# Designing a nanobody against UPF0102 protein IAB91_04435

The target is UPF0102 protein IAB91_04435, from Bacteroidales: MDGKAKKKTGKEGEDEACRFLIDKGHTILERNWRSGHLEIDIISMDMDGIHFVEVKTRRPPMQGNPEESVTAGKQRRIAAAAARYLATRQGRAIGDMECMFDIISIIITGDGDKTVRYYPAAYYPVFV

The starting nanobody, numbered sequentially along its chain: EVQVVESGGGLVQPGGSLRLSCAASGFTSDVWSYAMGWYRQAPGNQHERVAIIDHLGRTNYPDSVKGRFTISRDNAKNTGYLQMNSLKSEDTAVYYCAAFVSTYGGSIYWGQGTQVTVSS

Structure prediction before any mutation:
Amino acid sequence: MDGKAKKKTGKEGEDEACRFLIDKGHTILERNWRSGHLEIDIISMDMDGIHFVEVKTRRPPMQGNPEESVTAGKQRRIAAAAARYLATRQGRAIGDMECMFDIISIIITGDGDKTVRYYPAAYYPVFV
Amino acid sequence: EVQVVESGGGLVQPGGSLRLSCAASGFTSDVWSYAMGWYRQAPGNQHERVAIIDHLGRTNYPDSVKGRFTISRDNAKNTGYLQMNSLKSEDTAVYYCAAFVSTYGGSIYWGQGTQVTVSS
């Protein structure tokens, strides 16, 4: 899949993830947030706290139900990014809320159907 | 651009009540939803979340105000309210309203604050 097709697939998945989160009562705070080389796909907030969301988008064919995980290295990068966000003026203003690290898996079929799997608080990264 | 304006602050005796208003305006057509929150900051303290209400009407309060403060919203007026009952001297602060606006990019808009003073 060339870079242009991957970009469209990723954007389509992120758009669907945002719709899903809003329907669940989240407010989208940031999308594709970056600080240096660190990035977070979606930062959202609901009544339980602030969510740092990783979006995984896939197209068939697939073998079985894939494991939805984030590598230890990526967890460390996402945790560092989250710490930087919380240190911004906007992040400090939101204040003392619980922080959660979520995964959304989106499967897009050839006919355009989308299956969303949401894994709230999917991991608890170790800050270094 | 979205603007948020607080009103209703003032001087009140301990045990009294006060109702704050938060009027939001300037929403563009690409806004899906928004949540409203109230925050407060006393001199020398970090600012503190007081209440949040989401677009589904669900609410969240810290223990320090639970049972005394109630957040509500009037979607027809894009206005949120904070009813503060059984006020204590510890509630003295500048109260800030925030609108947490969902578009595909998201944004937070803060008011300038309204002073609440609880004193004899």

All structures and outcomes here are computed predictions, not laboratory measurements.

## 1. I108V

Suppose someone swaps in I108V. Is that an upgrade for predicted binding? No, more of a wash. In the binder's CDR3 loop, Ile108 rests against target Leu29, Gln90 and Ile94. Valine, one carbon smaller, keeps only Gln90, while binder Asp54 picks up target Met47, perhaps offsetting the loss. The starting design stays.

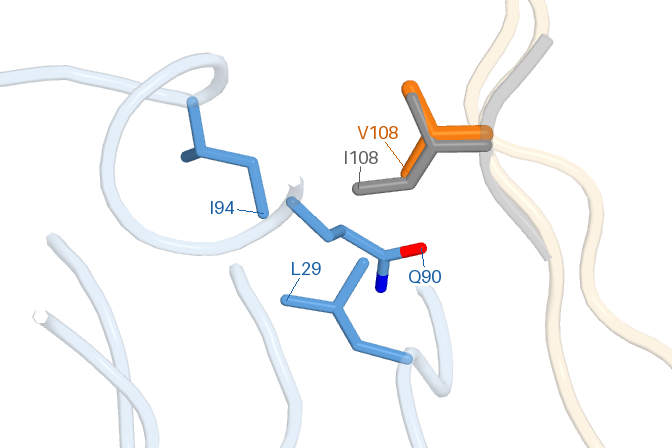
I108V beside target Leu29, Gln90 and Ile94, with the old side chain gray, the new one orange and target residues blue. Here and below, any dashes link polar atoms that lie close in one sampled model; the text goes by what most predictions agree on, which may be fewer bonds.

## 2. G105R

Assume G105R is introduced. Is binding predicted to drop? No, it stays about level. CDR3's Gly105 only grazes target Leu29, Glu30 and Arg31, and arginine finds no lasting partner despite the nearby glutamate. Glycine remains.

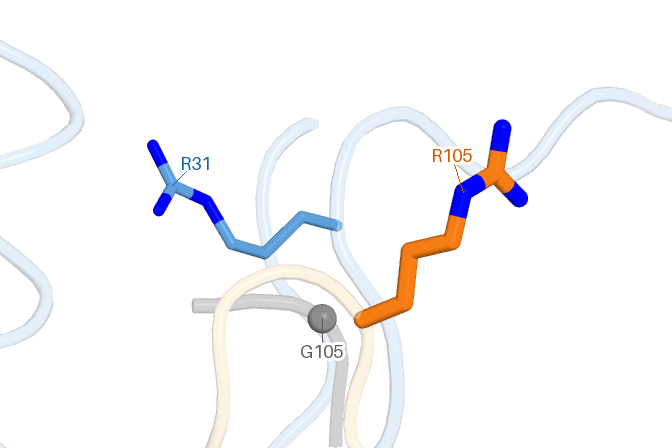
G105R beside target Arg31.

## 3. N60R

Is N60R a gain or a loss for predicted binding? Seemingly neither. At this framework position, arginine preserves asparagine's contact with target Met47 and adds a salt bridge to target Asp48. The cost of pulling charges out of water may cancel the benefit. Asn60 stays.

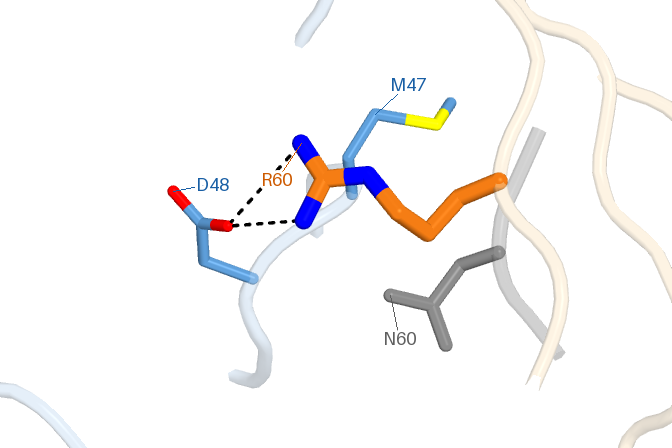
N60R beside target Met47 and Asp48.

## 4. S102Q

Would swapping in S102Q upgrade predicted binding? No, it is a large downgrade. CDR3's Ser102 hydrogen-bonds to the backbone of target Ile28. Glutamine may be too long for that spot, though the candidate cannot be placed reliably on the target, so its contacts are unknown. Serine is retained.

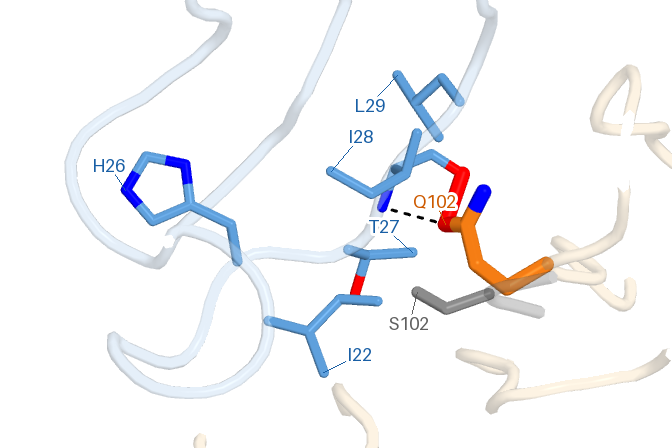
S102Q with target Ile22, His26, Thr27, Ile28 and Leu29.

## 5. S102D+T103N+I108V

Assume CDR3 receives S102D+T103N+I108V. Is binding predicted to drop? Yes, sharply, and no dependable arrangement of the complex emerges. Since I108V alone is neutral, suspicion falls on replacing binder Ser102, bonded to the backbone of target Ile28, or Thr103, which brushes that residue. Their effects cannot be separated, and the candidate is discarded.

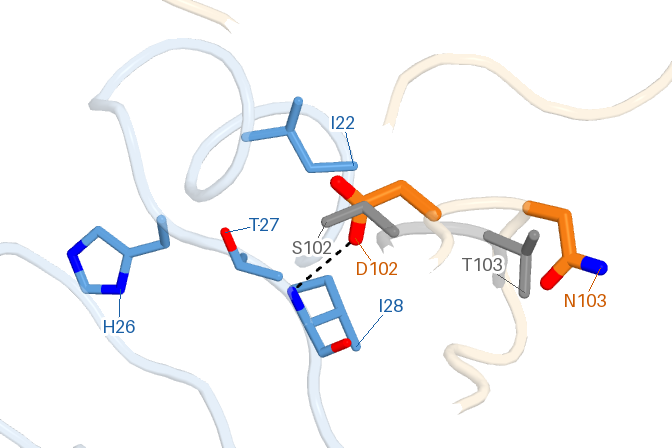
S102D and T103N with target Ile22, His26, Thr27 and Ile28.

## 6. A35M

In your view, is A35M a gain or a loss for predicted binding? Seemingly a gain. CDR1's Ala35 scarcely reaches target Thr27, whereas methionine lies against target Met45, Asp46 and Met47. Its flexible, nonpolar chain plausibly suits this methionine-rich patch.

That apparently outweighs losing the contacts of binder Trp32 and Leu56 with target Cys18 and Gly25, respectively, and binder His47's hydrogen bond to the backbone of target Ala93. This becomes the best design so far.

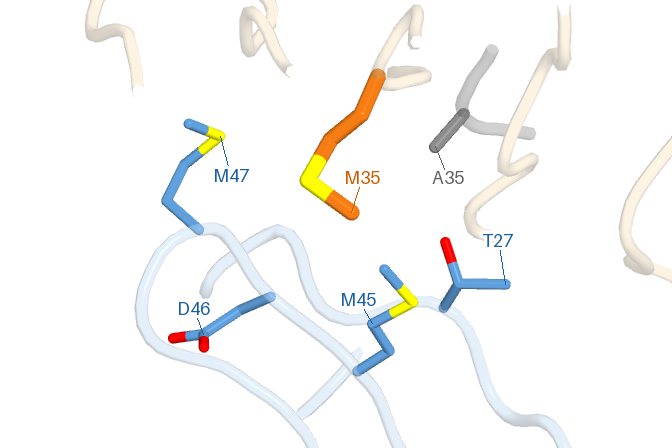
A35M with target Thr27, Met45, Asp46 and Met47.

## 7. I108T

Suppose I108T is added next. Is that a predicted upgrade? No, a downgrade. Threonine hydrogen-bonds to target Gln90 but gives up target Leu29 and Ile94, and a new salt bridge from binder Arg49 to target Asp96 does not rescue it. Similarly sized valine is tolerated in the starting design, so polarity beside these nonpolar residues may be the problem. The substitution is dropped.

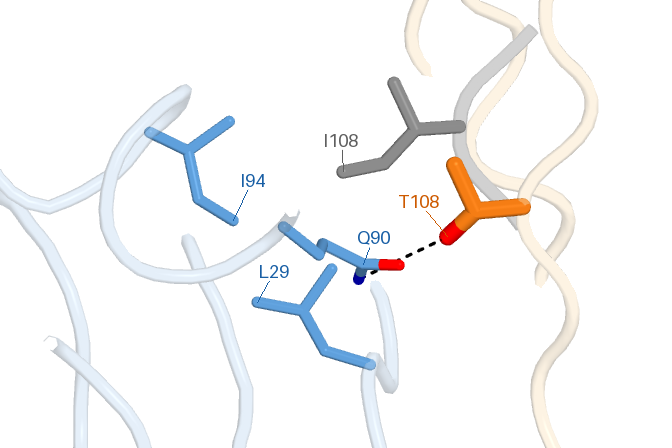
I108T beside target Leu29, Gln90 and Ile94.

## 8. T103S

With T103S introduced, is binding predicted to fall? No, it holds about level. Neither threonine nor serine keeps a stable target contact at this CDR3 position, so removing a methyl group probably costs little. The best design so far still carries only A35M.

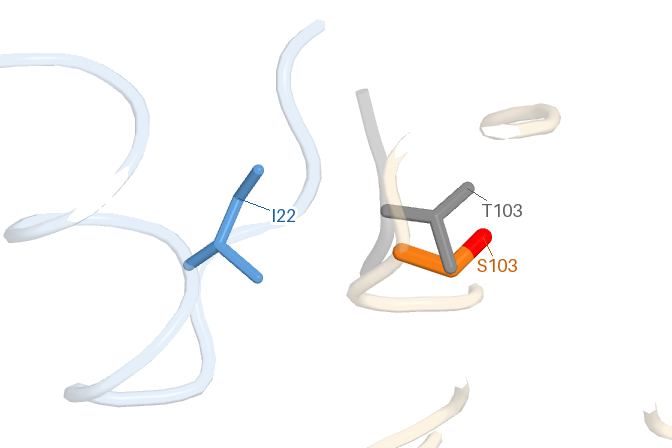
T103S near target Ile22.

## 9. I52L+I53M+S102D

Would you call I52L+I53M+S102D a gain or a loss for predicted binding? Seemingly a loss. In CDR2, Leu52 adds target Met45 to isoleucine's partners, Met47 and Met97, while position 53 still only skims target Met47. Binder Tyr39 and Leu56 regain contacts, and binder Arg49 leaves target Met97.

Binder Asp102, like the serine it replaces here, touches the target only lightly. An unpaired charge near target Ile22 and Ile28 could be costly, but no candidate isolates it. None of the three is kept.

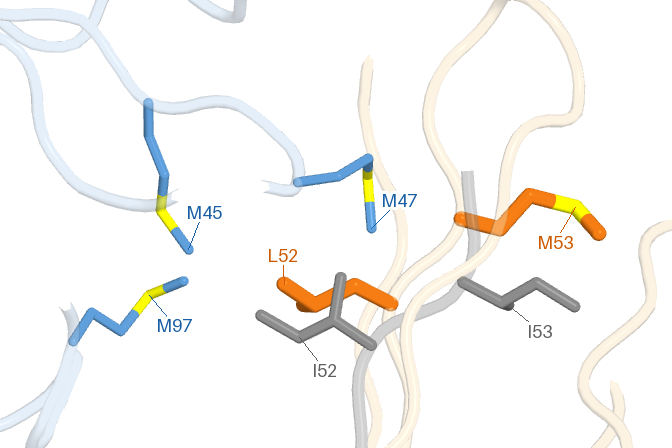
I52L and I53M with target Met45, Met47 and Met97.

## 10. M36I+T103S+I108V

Suppose someone swaps in M36I+T103S+I108V. Is predicted binding upgraded? Yes, it is. CDR1 position 36 has no persistent target contact before or after, and binder Ser103 now grazes target Ile22. Binder Val108 trades isoleucine's packing for light touches on target Thr27 and Leu29.

Elsewhere, binder Trp32 and Tyr39 gain hydrogen bonds to the target backbone at Asp23 and Ile94, respectively, and binder Val101's backbone bonds to target Thr27. Binder Asn60 loses its bond to the backbone of target Met47. The loops may be settling differently, but no single substitution can take the credit. All three carry forward.

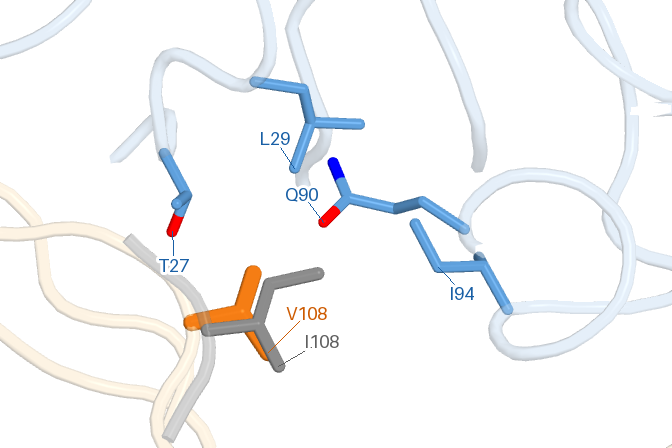
I108V with target Thr27, Leu29, Gln90 and Ile94.

## 11. Y34L

Assume Y34L is introduced in CDR1. Is binding predicted to drop? Yes, steeply. Neither side chain holds onto the target, so direct contacts do not explain it. The binder shifts, however: its Trp32 moves from target Asp23 to Cys18 and Arg19, and its Phe100 loses a backbone hydrogen bond to target Thr27. Tyr34 may brace the binding loops, and it stays.

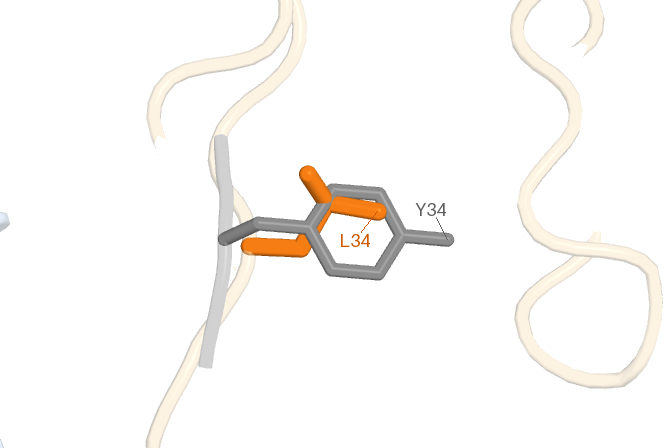
Y34L, with the old binder laid onto the new pose and no target residue close enough to draw.

## 12. I52W

Is I52W a gain or a loss for modelled binding? Seemingly a loss. Tryptophan keeps target Met47 and Met97 and adds Met45 and Asp46, but the binder repositions. Its His55 gains target Ile22 and Gly25, while its Met35 loses target Asp46 and its Trp32 loses target Asp23. The bulky ring probably disturbs its neighbors' fit, and Ile52 remains.

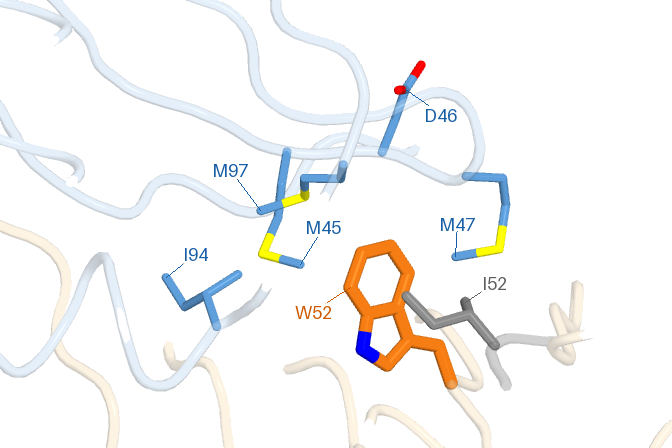
I52W with target Met45, Asp46, Met47, Ile94 and Met97.

## 13. Y104L

Would Y104L in CDR3 be an upgrade for predicted binding? Yes, an upgrade. Leucine preserves tyrosine's packing against target Arg19 and Ile22 but loses the hydrogen bond to Arg19. Binder Trp32's bond to the backbone of target Asp23 also goes. The contacts alone do not explain the gain, though a smaller nonpolar side chain may nestle more comfortably. Leu104 joins the best design so far.

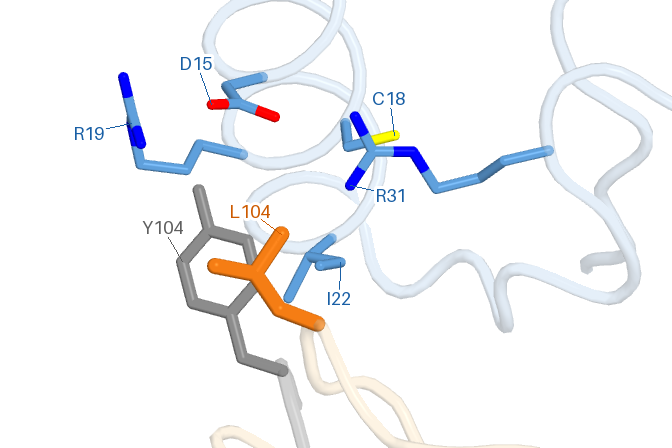
Y104L with target Asp15, Cys18, Arg19, Ile22 and Arg31.

## 14. M35L+S103N+S107T

Assume M35L+S103N+S107T is introduced. Is binding expected to drop? Yes, by a lot. Binder Leu35 keeps target Met45 but loses Asp46 and Met47, while CDR3 positions 103 and 107 stay in marginal contact around target Ile28. The backbones of binder Phe100 and Val101 both lose their hydrogen bonds to target Thr27. Leucine's shorter reach, a disturbed CDR3 or both could be responsible. The candidate is set aside.

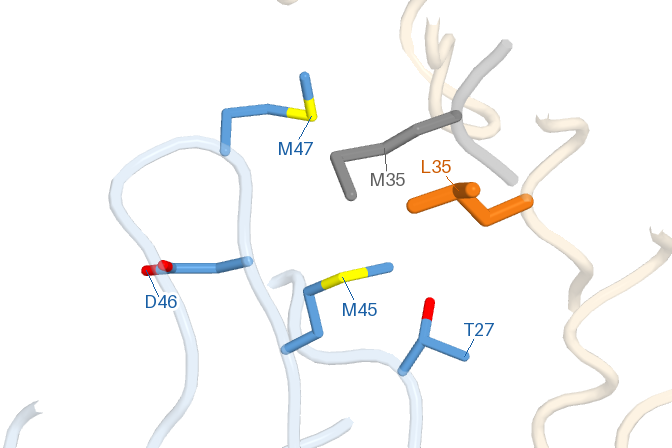
M35L with target Thr27, Met45, Asp46 and Met47.

## 15. R58Y+N60D+G106P

Do you expect R58Y+N60D+G106P to be a gain or a loss? It is predicted to be a heavy loss. Beforehand, binder Arg58 brushes target Met47, Asn60 leans on it, and CDR3's Gly106 skims target Ile28. Afterward, the binder has no trustworthy placement. Proline may restrict CDR3, or the more negative surface may repel target Asp48, but neither idea is tested separately. Nothing carries forward.

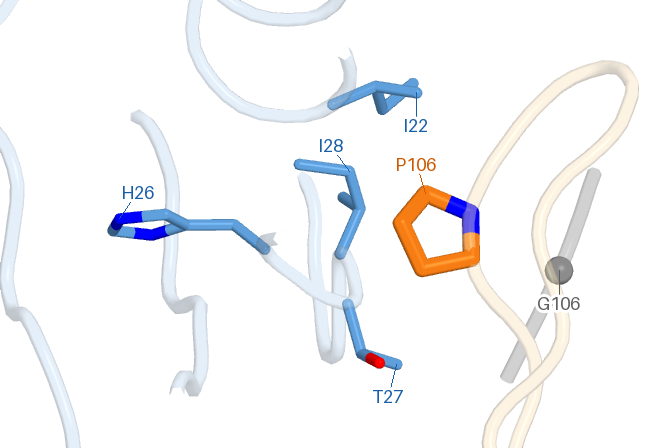
G106P, with the variant laid onto the earlier design's pose, near target Ile22, His26, Thr27 and Ile28.

## What the predictions favor

The overall best design is candidate 13, carrying A35M+M36I+T103S+Y104L+I108V. Its predicted binding is far better than the starting design's, with moderate confidence in the modelled interface.

Its sequence: EVQVVESGGGLVQPGGSLRLSCAASGFTSDVWSYMIGWYRQAPGNQHERVAIIDHLGRTNYPDSVKGRFTISRDNAKNTGYLQMNSLKSEDTAVYYCAAFVSSLGGSVYWGQGTQVTVSS

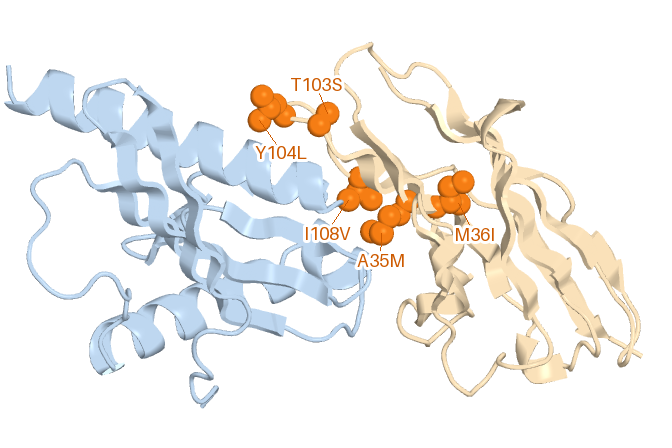
The final complex, with the target pale blue, the binder pale orange and side chains that differ from the start as orange spheres.

The predictions favor nonpolar side chains fitted to the target's methionines: a long, flexible Met35 across target Met45 to Met47, Phe100 on target Met45, and a moderately sized Ile52 on target Met97. Binder Asp54 and Asn60 flank target Met47, while framework Tyr39, His47 and Trp110 cover target Ala93 and Ile94.

They also favor a close-fitting CDR3, with the backbones of Phe100 and Val101 bonded to target Thr27 and a small, neutral Ser102 bonded to the target backbone at Gly25 and His26. Binder Leu104 and Trp32 supply nonpolar cover for the target helix around Ile22.

The predictions argue against glutamine, and possibly aspartate, at binder position 102, tryptophan at 52, polar threonine at 108, and leucine in place of the seemingly supportive Tyr34. On this target, an extra salt bridge or hydrogen bond appears to matter less than preserving the overall fit.